# A nanobody against a Parvibaculum winged helix-turn-helix protein

The starting design is a nanobody that sits sideways on its target, a winged helix-turn-helix domain-containing protein from Parvibaculum sp., using framework residues as well as its loops.

Target sequence: MRQEERYWDHILAVLIVRGGTAPAGDVIAAVARRAGLTAADMRPTNADGRPKYKCHIEAAKQYLRHSGLVVSSGRGTWSITSKGKSSYPLSGKRHIAIKRSGNAHWY

Starting nanobody: EVQLVESGGGLVQPGGSLRLSCVGSGRTLSDYTPGWYRQAPGQEPEFLARILFGDVTIYADSVKGRFTISRDLAKSTVYLQMDYLKPEDTAVYYCNAIPIDGFPDAWGQGTQVTVSS

Structure prediction before any mutation:
């Protein structure tokens, strides 16, 4: 399982509903809530002391940037591109009406 | 959570028009950003249109100029007006709504559109 894949659609959705651009910290917080992360999920840290979940969300954003779906727009903000808006959701499209059946990585 | 139900699909000849409706219930659509998708047989779902905050609309290039998304908040309904239909537009059409806050998205069950002579 790629830890960052679970966040791809959450990042895109958060940016869409926030008008296309938002501060990275606000996106990370909203993504964590949208993904259902608990305090226990958010507690682990990397060796450098940074929370692992934030690093995973940042890695997910870098994937989206390399794919042309998100850009970094000055002052620590993330913006969704036209391609990003059109590509949402990246996963689970064929399971649109069934959010509890075998599409676990989208939840 | 909002429940979405699409309607208005059917059989239409090339060059014809259809208007799809998506009625929301449970919660008001003003708490969501609504959009439309379609899925043709053997294909991945395709984004078509969305109403963003501030009533800004976006469209996929494949339908820009032919499809128009709109909504009536008083009726809790989102529409997709489809003009100049082509056989390539044949698909199941799905209404989607992304909540401004919270999780998950709302999706309808889909309505079939068939464009055939």
């Amino acid at each position: 399982m790629r830890q960052e894949e679970r966040y791809w659609d959450h990042i895109l959705a958060v940016l869409i509903v926030r008008g296309g651009t938002a501060p990275a910290g606000d996106v990370i917080a909203a993504v964590a809530r949208r993904a259902g992360l608990t305090a226990a999920d958010m507690r682990p840290t990397n060796a450098d002391g940074r929370p692992k979940y934030k690093c995973h969300i940042e890695a997910a954003k870098q994937y989206l940037r390399h794919s042309g779906l998100v850009v970094s727009s000055g002052r620590g903000t993330w913006s969704i591109t036209s391609k990003g808006k059109s590509s949402y959701p990246l996963s689970g499209k064929r399971h649109i009406a069934i959010k509890r059946s075998g599409n676990a990585h989208w939840y | 959570e909002v429940q979405l139900v699409e309607s208005g699909g059917g059989l239409v000849q090339p060059g014809g028009s259809l208007r799809l409706s998506c009625v929301g219930s449970g919660r008001t659509l003003s708490d969501y950003t609504p959009g439309w998708y379609r899925q043709a047989p053997g294909q991945e779902p395709e984004f078509l249109a969305r109403i963003l905050f501030g009533d800004v609309t976006i469209y996929a290039d494949s339908v820009k100029g032919r499809f128009t998304i709109s909504r009536d908040l008083a009726k809790s309904t989102v529409y997709l007006q489809m003009d100049y239909l082509k056989p390539e537009d044949t698909a199941v059409y799905y209404c989607n709504a992304i909540p401004i806050d919270g999780f998950p998205d709302a999706w309808g069950q889909g309505t079939q559109v068939t464009v055939s002579s």

Numbering is sequential along each chain, with no antibody scheme. All structures here are predictions, and their effects on binding are calculated, not measured.

The binder's framework residues Tyr37, Pro45, Phe47, Tyr94 and Trp107 cover a patch formed by target Ser86, Tyr88, Pro89, Lys93 and Ile96. Thr33 in CDR1 rests on target Val17, and Ile58 in CDR2 on target Lys85. In CDR3, Ile98 nestles against target Ile16, Val17 and Tyr88, while Asp105 forms a salt bridge with target Arg34 and a hydrogen bond to Tyr88.

## CDR3 near the target's Arg34 and Tyr88

F103K+P104Y+D105R makes a far poorer predicted binder than the start, with no reliable placement on the target. Binder Phe103 only grazed target Arg34 and Pro104 had no steady partner, but Asp105 paired with that arginine. Putting positive charges beside it plausibly causes repulsion.

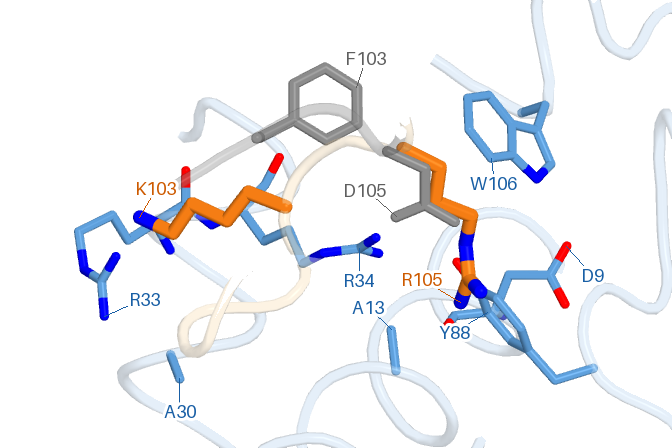
D105R and F103K overlaid on the earlier pose near target Arg33, Arg34 and Tyr88, with old side chains gray, new ones orange and target residues blue. These views use one predicted model apiece and draw its polar contacts as dashes; the text follows the consensus of the predictions, so the two can differ.

With I58Q+D101E+F103W+D105F, predicted affinity decreases and the binding mode becomes uncertain. Phenylalanine cannot reproduce binder Asp105's polar bonds, and glutamine puts a polar group where Ile58 lay against target Lys85. Either could contribute.

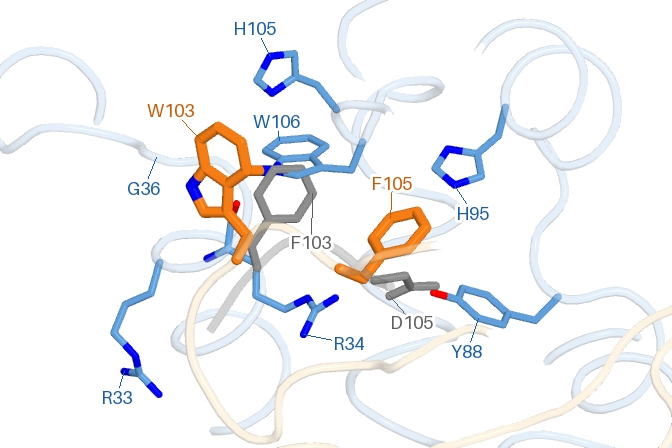
D105F and F103W with target Arg33, Arg34, Tyr88 and Trp106.

I58M+I98L+I100T+F103L is computed to be unfavorable, and its pose is doubtful. Binder Ile100 and Phe103 made only glancing contacts, whereas Ile98 fitted among target Ile16, Val17 and Tyr88. Leucine's different branching may suit that spot less well, though this mutant cannot isolate it.

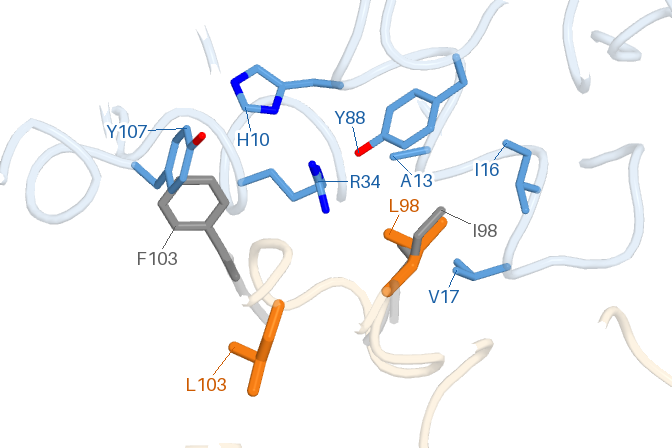
I98L and F103L with target Ala13, Ile16, Val17, Arg34 and Tyr88.

D101N alone sharply decreases predicted affinity and leaves no dependable pose. Binder Asp101 had no steady target contact, so the contacts do not explain this. Its charge might complement nearby target Arg33, or it might help shape CDR3.

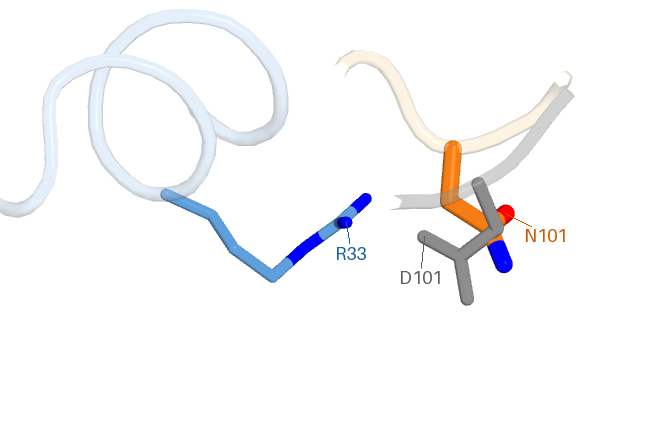
D101N overlaid on the earlier pose, with target Arg33.

## CDR1, CDR3 and the helix carrying target Val17

T33R is computed to be strongly unfavorable, and the complex cannot be modelled with confidence. Binder Thr33 sat against target Val17, and a long, charged side chain is probably hard to accommodate on that nonpolar surface.

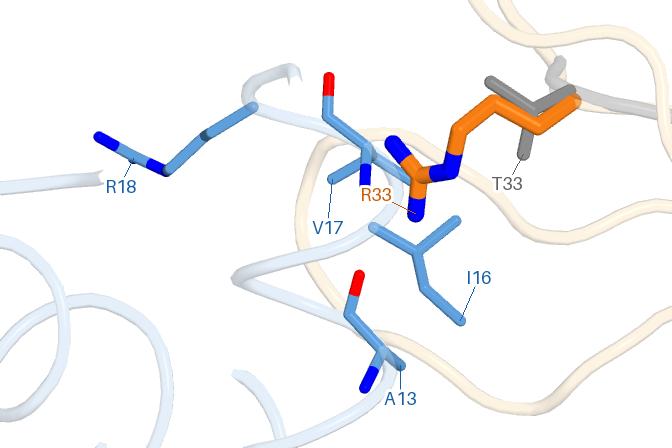
T33R overlaid on the earlier pose, with target Ala13, Ile16, Val17 and Arg18.

T33H+I98V+D101T+P104F is a much poorer predicted binder, also without a trustworthy pose. It adds a ring beside target Val17, shortens the well-seated binder Ile98 and removes Asp101's charge, so several explanations compete.

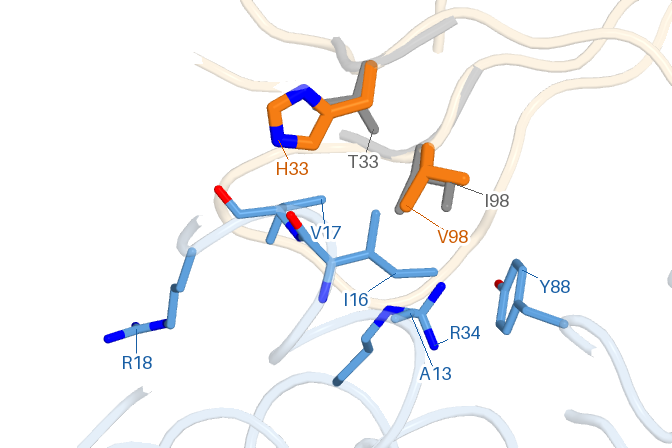
I98V and T33H overlaid on the earlier pose, with target Ile16, Val17 and Tyr88.

Predicted affinity decreases for T33F+G102Q+F103Q+D105V, whose placement is unresolved. Phenylalanine may crowd target Val17, valine cannot hydrogen-bond to target Tyr88 as Asp105 did, and replacing Gly102 may restrict the binder's loop where it skirts target Arg33 and Arg34.

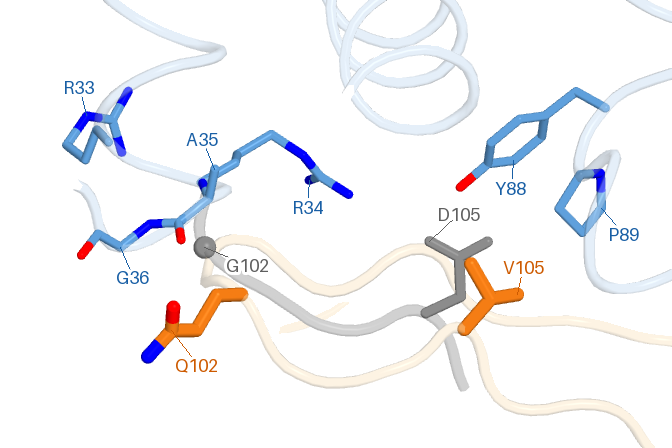
D105V and G102Q with target Arg33, Arg34 and Tyr88.

F103L by itself leaves predicted affinity essentially unchanged, although the pose shifts. Leucine brushes target Arg34 just as phenylalanine did, so the ring seems dispensable here. The starting nanobody remains the best design so far.

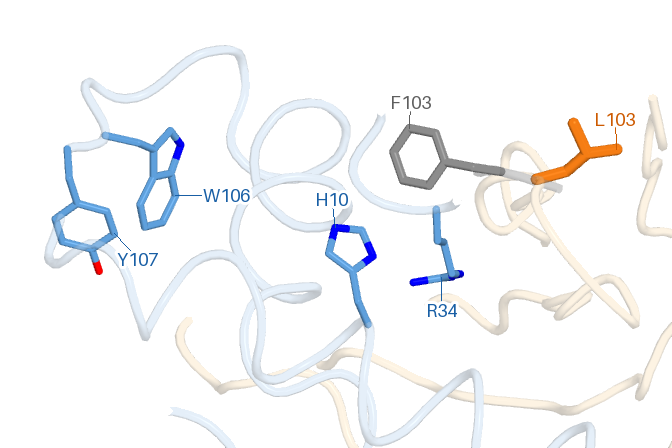
F103L with target His10, Arg34, Trp106 and Tyr107.

T33K+R50G+F103Q+D105E is computed to be highly unfavorable, with no settled binding mode. Lysine brings length and charge to target Val17, as arginine did. Glycine removes binder Arg50, which lightly contacted target Ile16 and Tyr88, and glutamate keeps Asp105's charge but changes its reach.

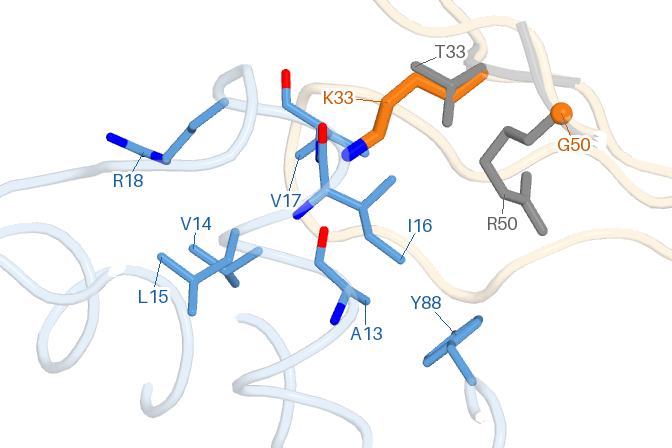
T33K and R50G overlaid on the earlier pose, with target Ile16, Val17 and Tyr88.

T33S+F53G+I100V+D105S is a better predicted binder and becomes the best design so far. Binder Ser33 skims target Ile16 and Val17, Gly53 comes into light contact with these and Gly19, and Val100 rests on Val17 more fully than isoleucine did. Ser105 keeps the hydrogen bond to target Tyr88 but gives up the salt bridge. Elsewhere, binder Ile98 reaches target Ala13, and Phe103's backbone hydrogen-bonds to target Arg34. All four side chains are smaller, which may let the loops settle closer, but none can be credited individually.

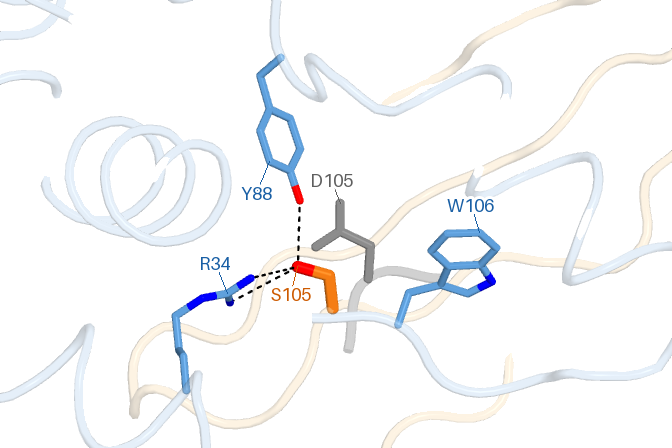
D105S with target Arg34, Tyr88 and Trp106.

## CDR2 beside the target's Lys85

Adding L52E to this design makes no appreciable difference to predicted affinity, and it is not kept. Binder Leu52 lay against target Lys85, and glutamate preserves that contact while adding a salt bridge. The cost of stripping water from both charges may cancel the benefit.

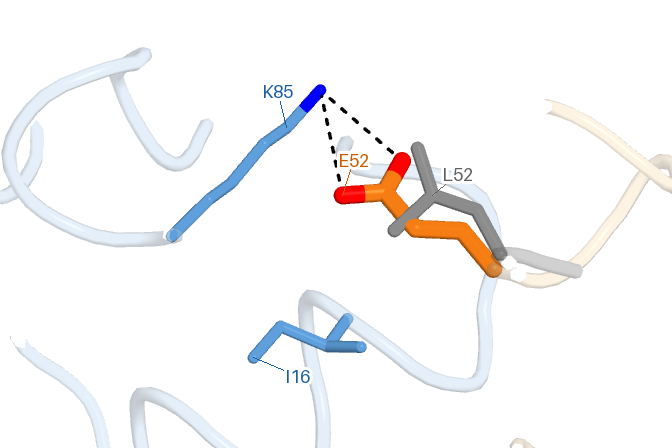
L52E with target Ile16 and Lys85.

L52Y+I58L+F103Y greatly decreases predicted affinity, and the pose becomes unreliable. Binder Leu52 and Ile58 both touched target Lys85, so a bulky tyrosine might crowd that site. The substitution at 103, whose backbone bonded to target Arg34, could also matter.

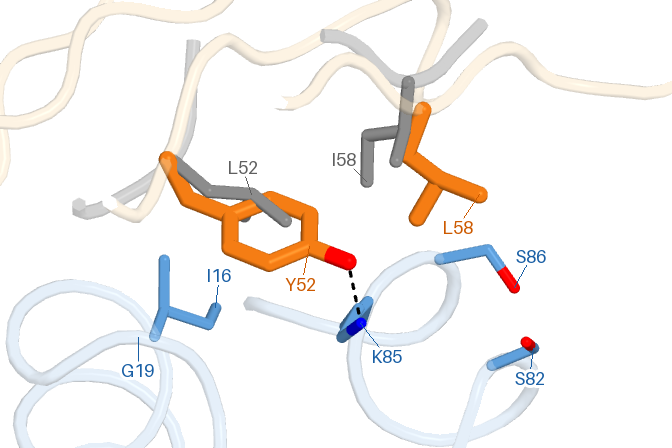
L52Y and I58L with target Ile16, Gly19, Lys85 and Ser86.

## CDR3 across target Val17 and Tyr88

I58Q+I98V+V100I+S105K yields a far poorer predicted binder that cannot be placed with certainty. Valine may underfill binder Ile98's site among target Ala13, Ile16, Val17 and Tyr88. Lysine also replaces Ser105's hydrogen-bonding hydroxyl with a positive charge near target Arg34.

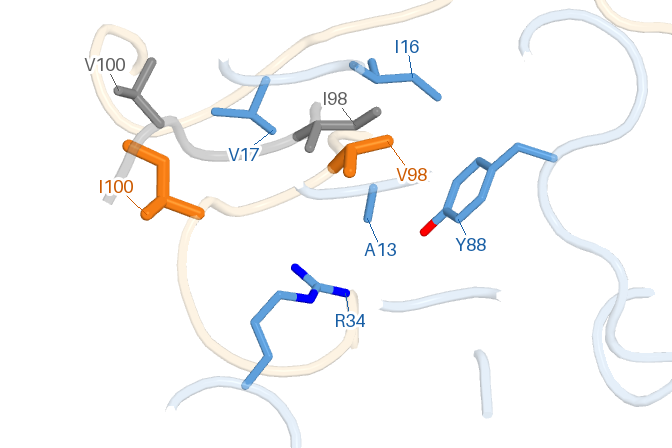
I98V and V100I with target Ala13, Ile16, Val17 and Tyr88.

V100L+P104G+S105T is computed to be very unfavorable, with an uncertain pose. Leucine enlarges the binder's contact residue at target Val17, and threonine adds a branch beside the hydroxyl that bonded to target Tyr88. Pro104 had no steady contact, but glycine could loosen the loop.

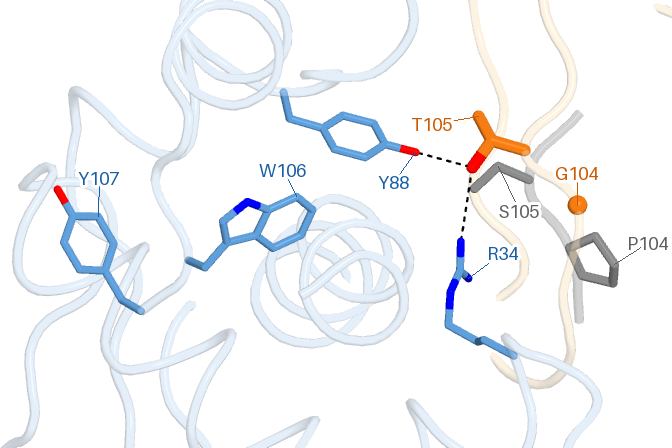
S105T and P104G with target Arg34, Tyr88, Trp106 and Tyr107.

For P34M+V100L+P104G, predicted affinity decreases, again without a convincing pose. Neither binder proline had a steady target partner, so their loss may act through loop shape. V100L and P104G are shared with the previous mutant, making them suspects that cannot be separated.

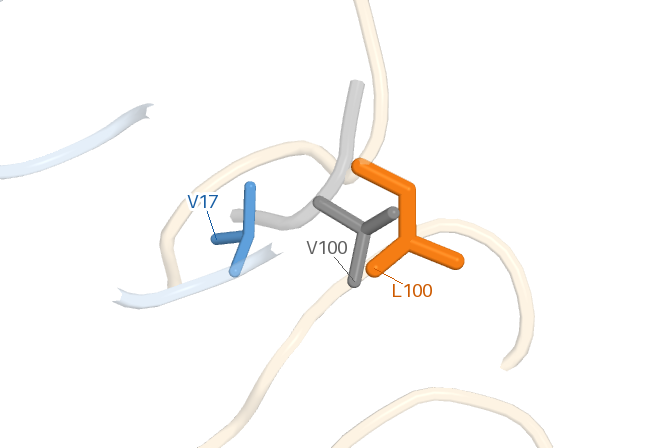
V100L with target Val17.

## CDR2 near target Gly19, and the flank of CDR3

L52Q increases predicted affinity and is carried forward. Where leucine simply leaned on target Lys85, glutamine hydrogen-bonds to it and to the backbone of target Gly19, while touching Ile16 and Gly19. Binder Gly53 gains a backbone-to-backbone hydrogen bond with target Ile16, although Val100 loses its contact with Val17. An amide can both donate and accept hydrogen bonds, which may explain why it helps where glutamate does not.

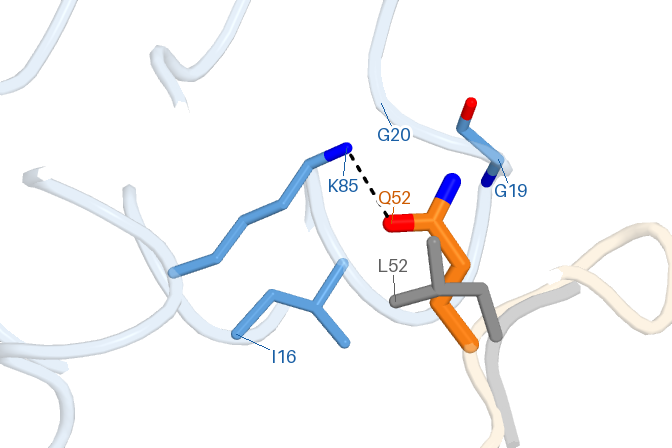
L52Q with target Ile16, Gly19, Gly20 and Lys85.

D101F makes a much poorer predicted binder than the best design so far. Neither side chain contacts the target steadily, so the cause is unclear. As with D101N, lost charge or an altered loop shape is possible.

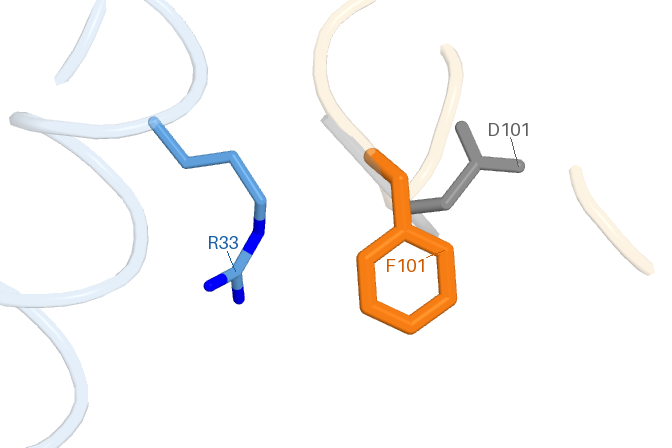
D101F with target Arg33.

I58L+S105D+A106G is computed to be strongly favorable and is kept. Binder Leu58 takes over isoleucine's contact with target Lys85. The restored Asp105 hydrogen-bonds to target Tyr88 as serine did and also lies against it, without regaining the original salt bridge. Backbone hydrogen bonds from binder positions 105 and 106 to target Tyr107 disappear, and Gly106 has no steady contact. Glycine might let CDR3 seat the aspartate better, but the individual contributions are unknown.

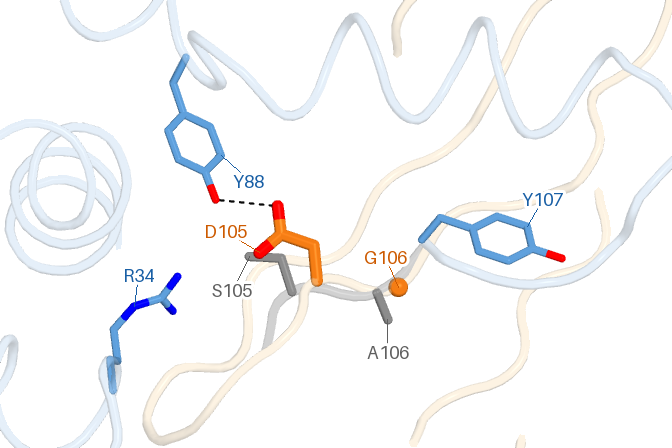
S105D and A106G with target Arg34, Tyr88 and Tyr107.

## The interface as a whole

The best design overall carries T33S+L52Q+F53G+I58L+I100V+A106G, with position 105 back to aspartate. It is a far better predicted binder than the start, and its interface is modelled with confidence.

Final nanobody: EVQLVESGGGLVQPGGSLRLSCVGSGRTLSDYSPGWYRQAPGQEPEFLARIQGGDVTLYADSVKGRFTISRDLAKSTVYLQMDYLKPEDTAVYYCNAIPVDGFPDGWGQGTQVTVSS

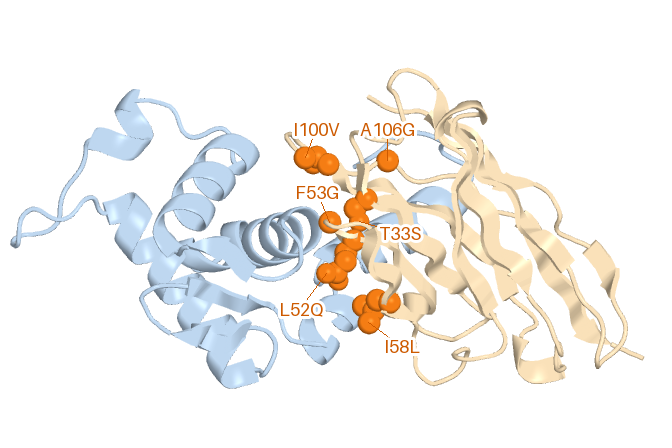
The whole final complex, with the target pale blue, the binder pale orange and side chains that differ from the start as orange spheres.

The predictions favor a binder that covers the target's Ser86-to-Ile96 patch with aromatic and nonpolar framework residues: Tyr37, Pro45, Phe47, Tyr94 and Trp107, none of which was varied. Binder Ile98 supplies a branched hydrophobe against target Ala13, Ile16, Val17 and Tyr88, and Leu58 supplies another at Lys85. In CDR3, binder Phe103 lies against target His10 and Arg34, while Gly102's backbone bonds to Arg34.

Among polar contacts, the predictions favor a neutral amide at binder position 52, linking target Gly19 and Lys85, and a short hydrogen-bonding side chain at 105, facing Tyr88. Asp101 is worth keeping despite its lack of steady contacts. Small residues at binder positions 33, 53, 100 and 106 accompany the gains, though only in combination. The things to avoid are long or bulky side chains at 33, positive charge at 105 and, more tentatively, replacing Ile98 or Pro104.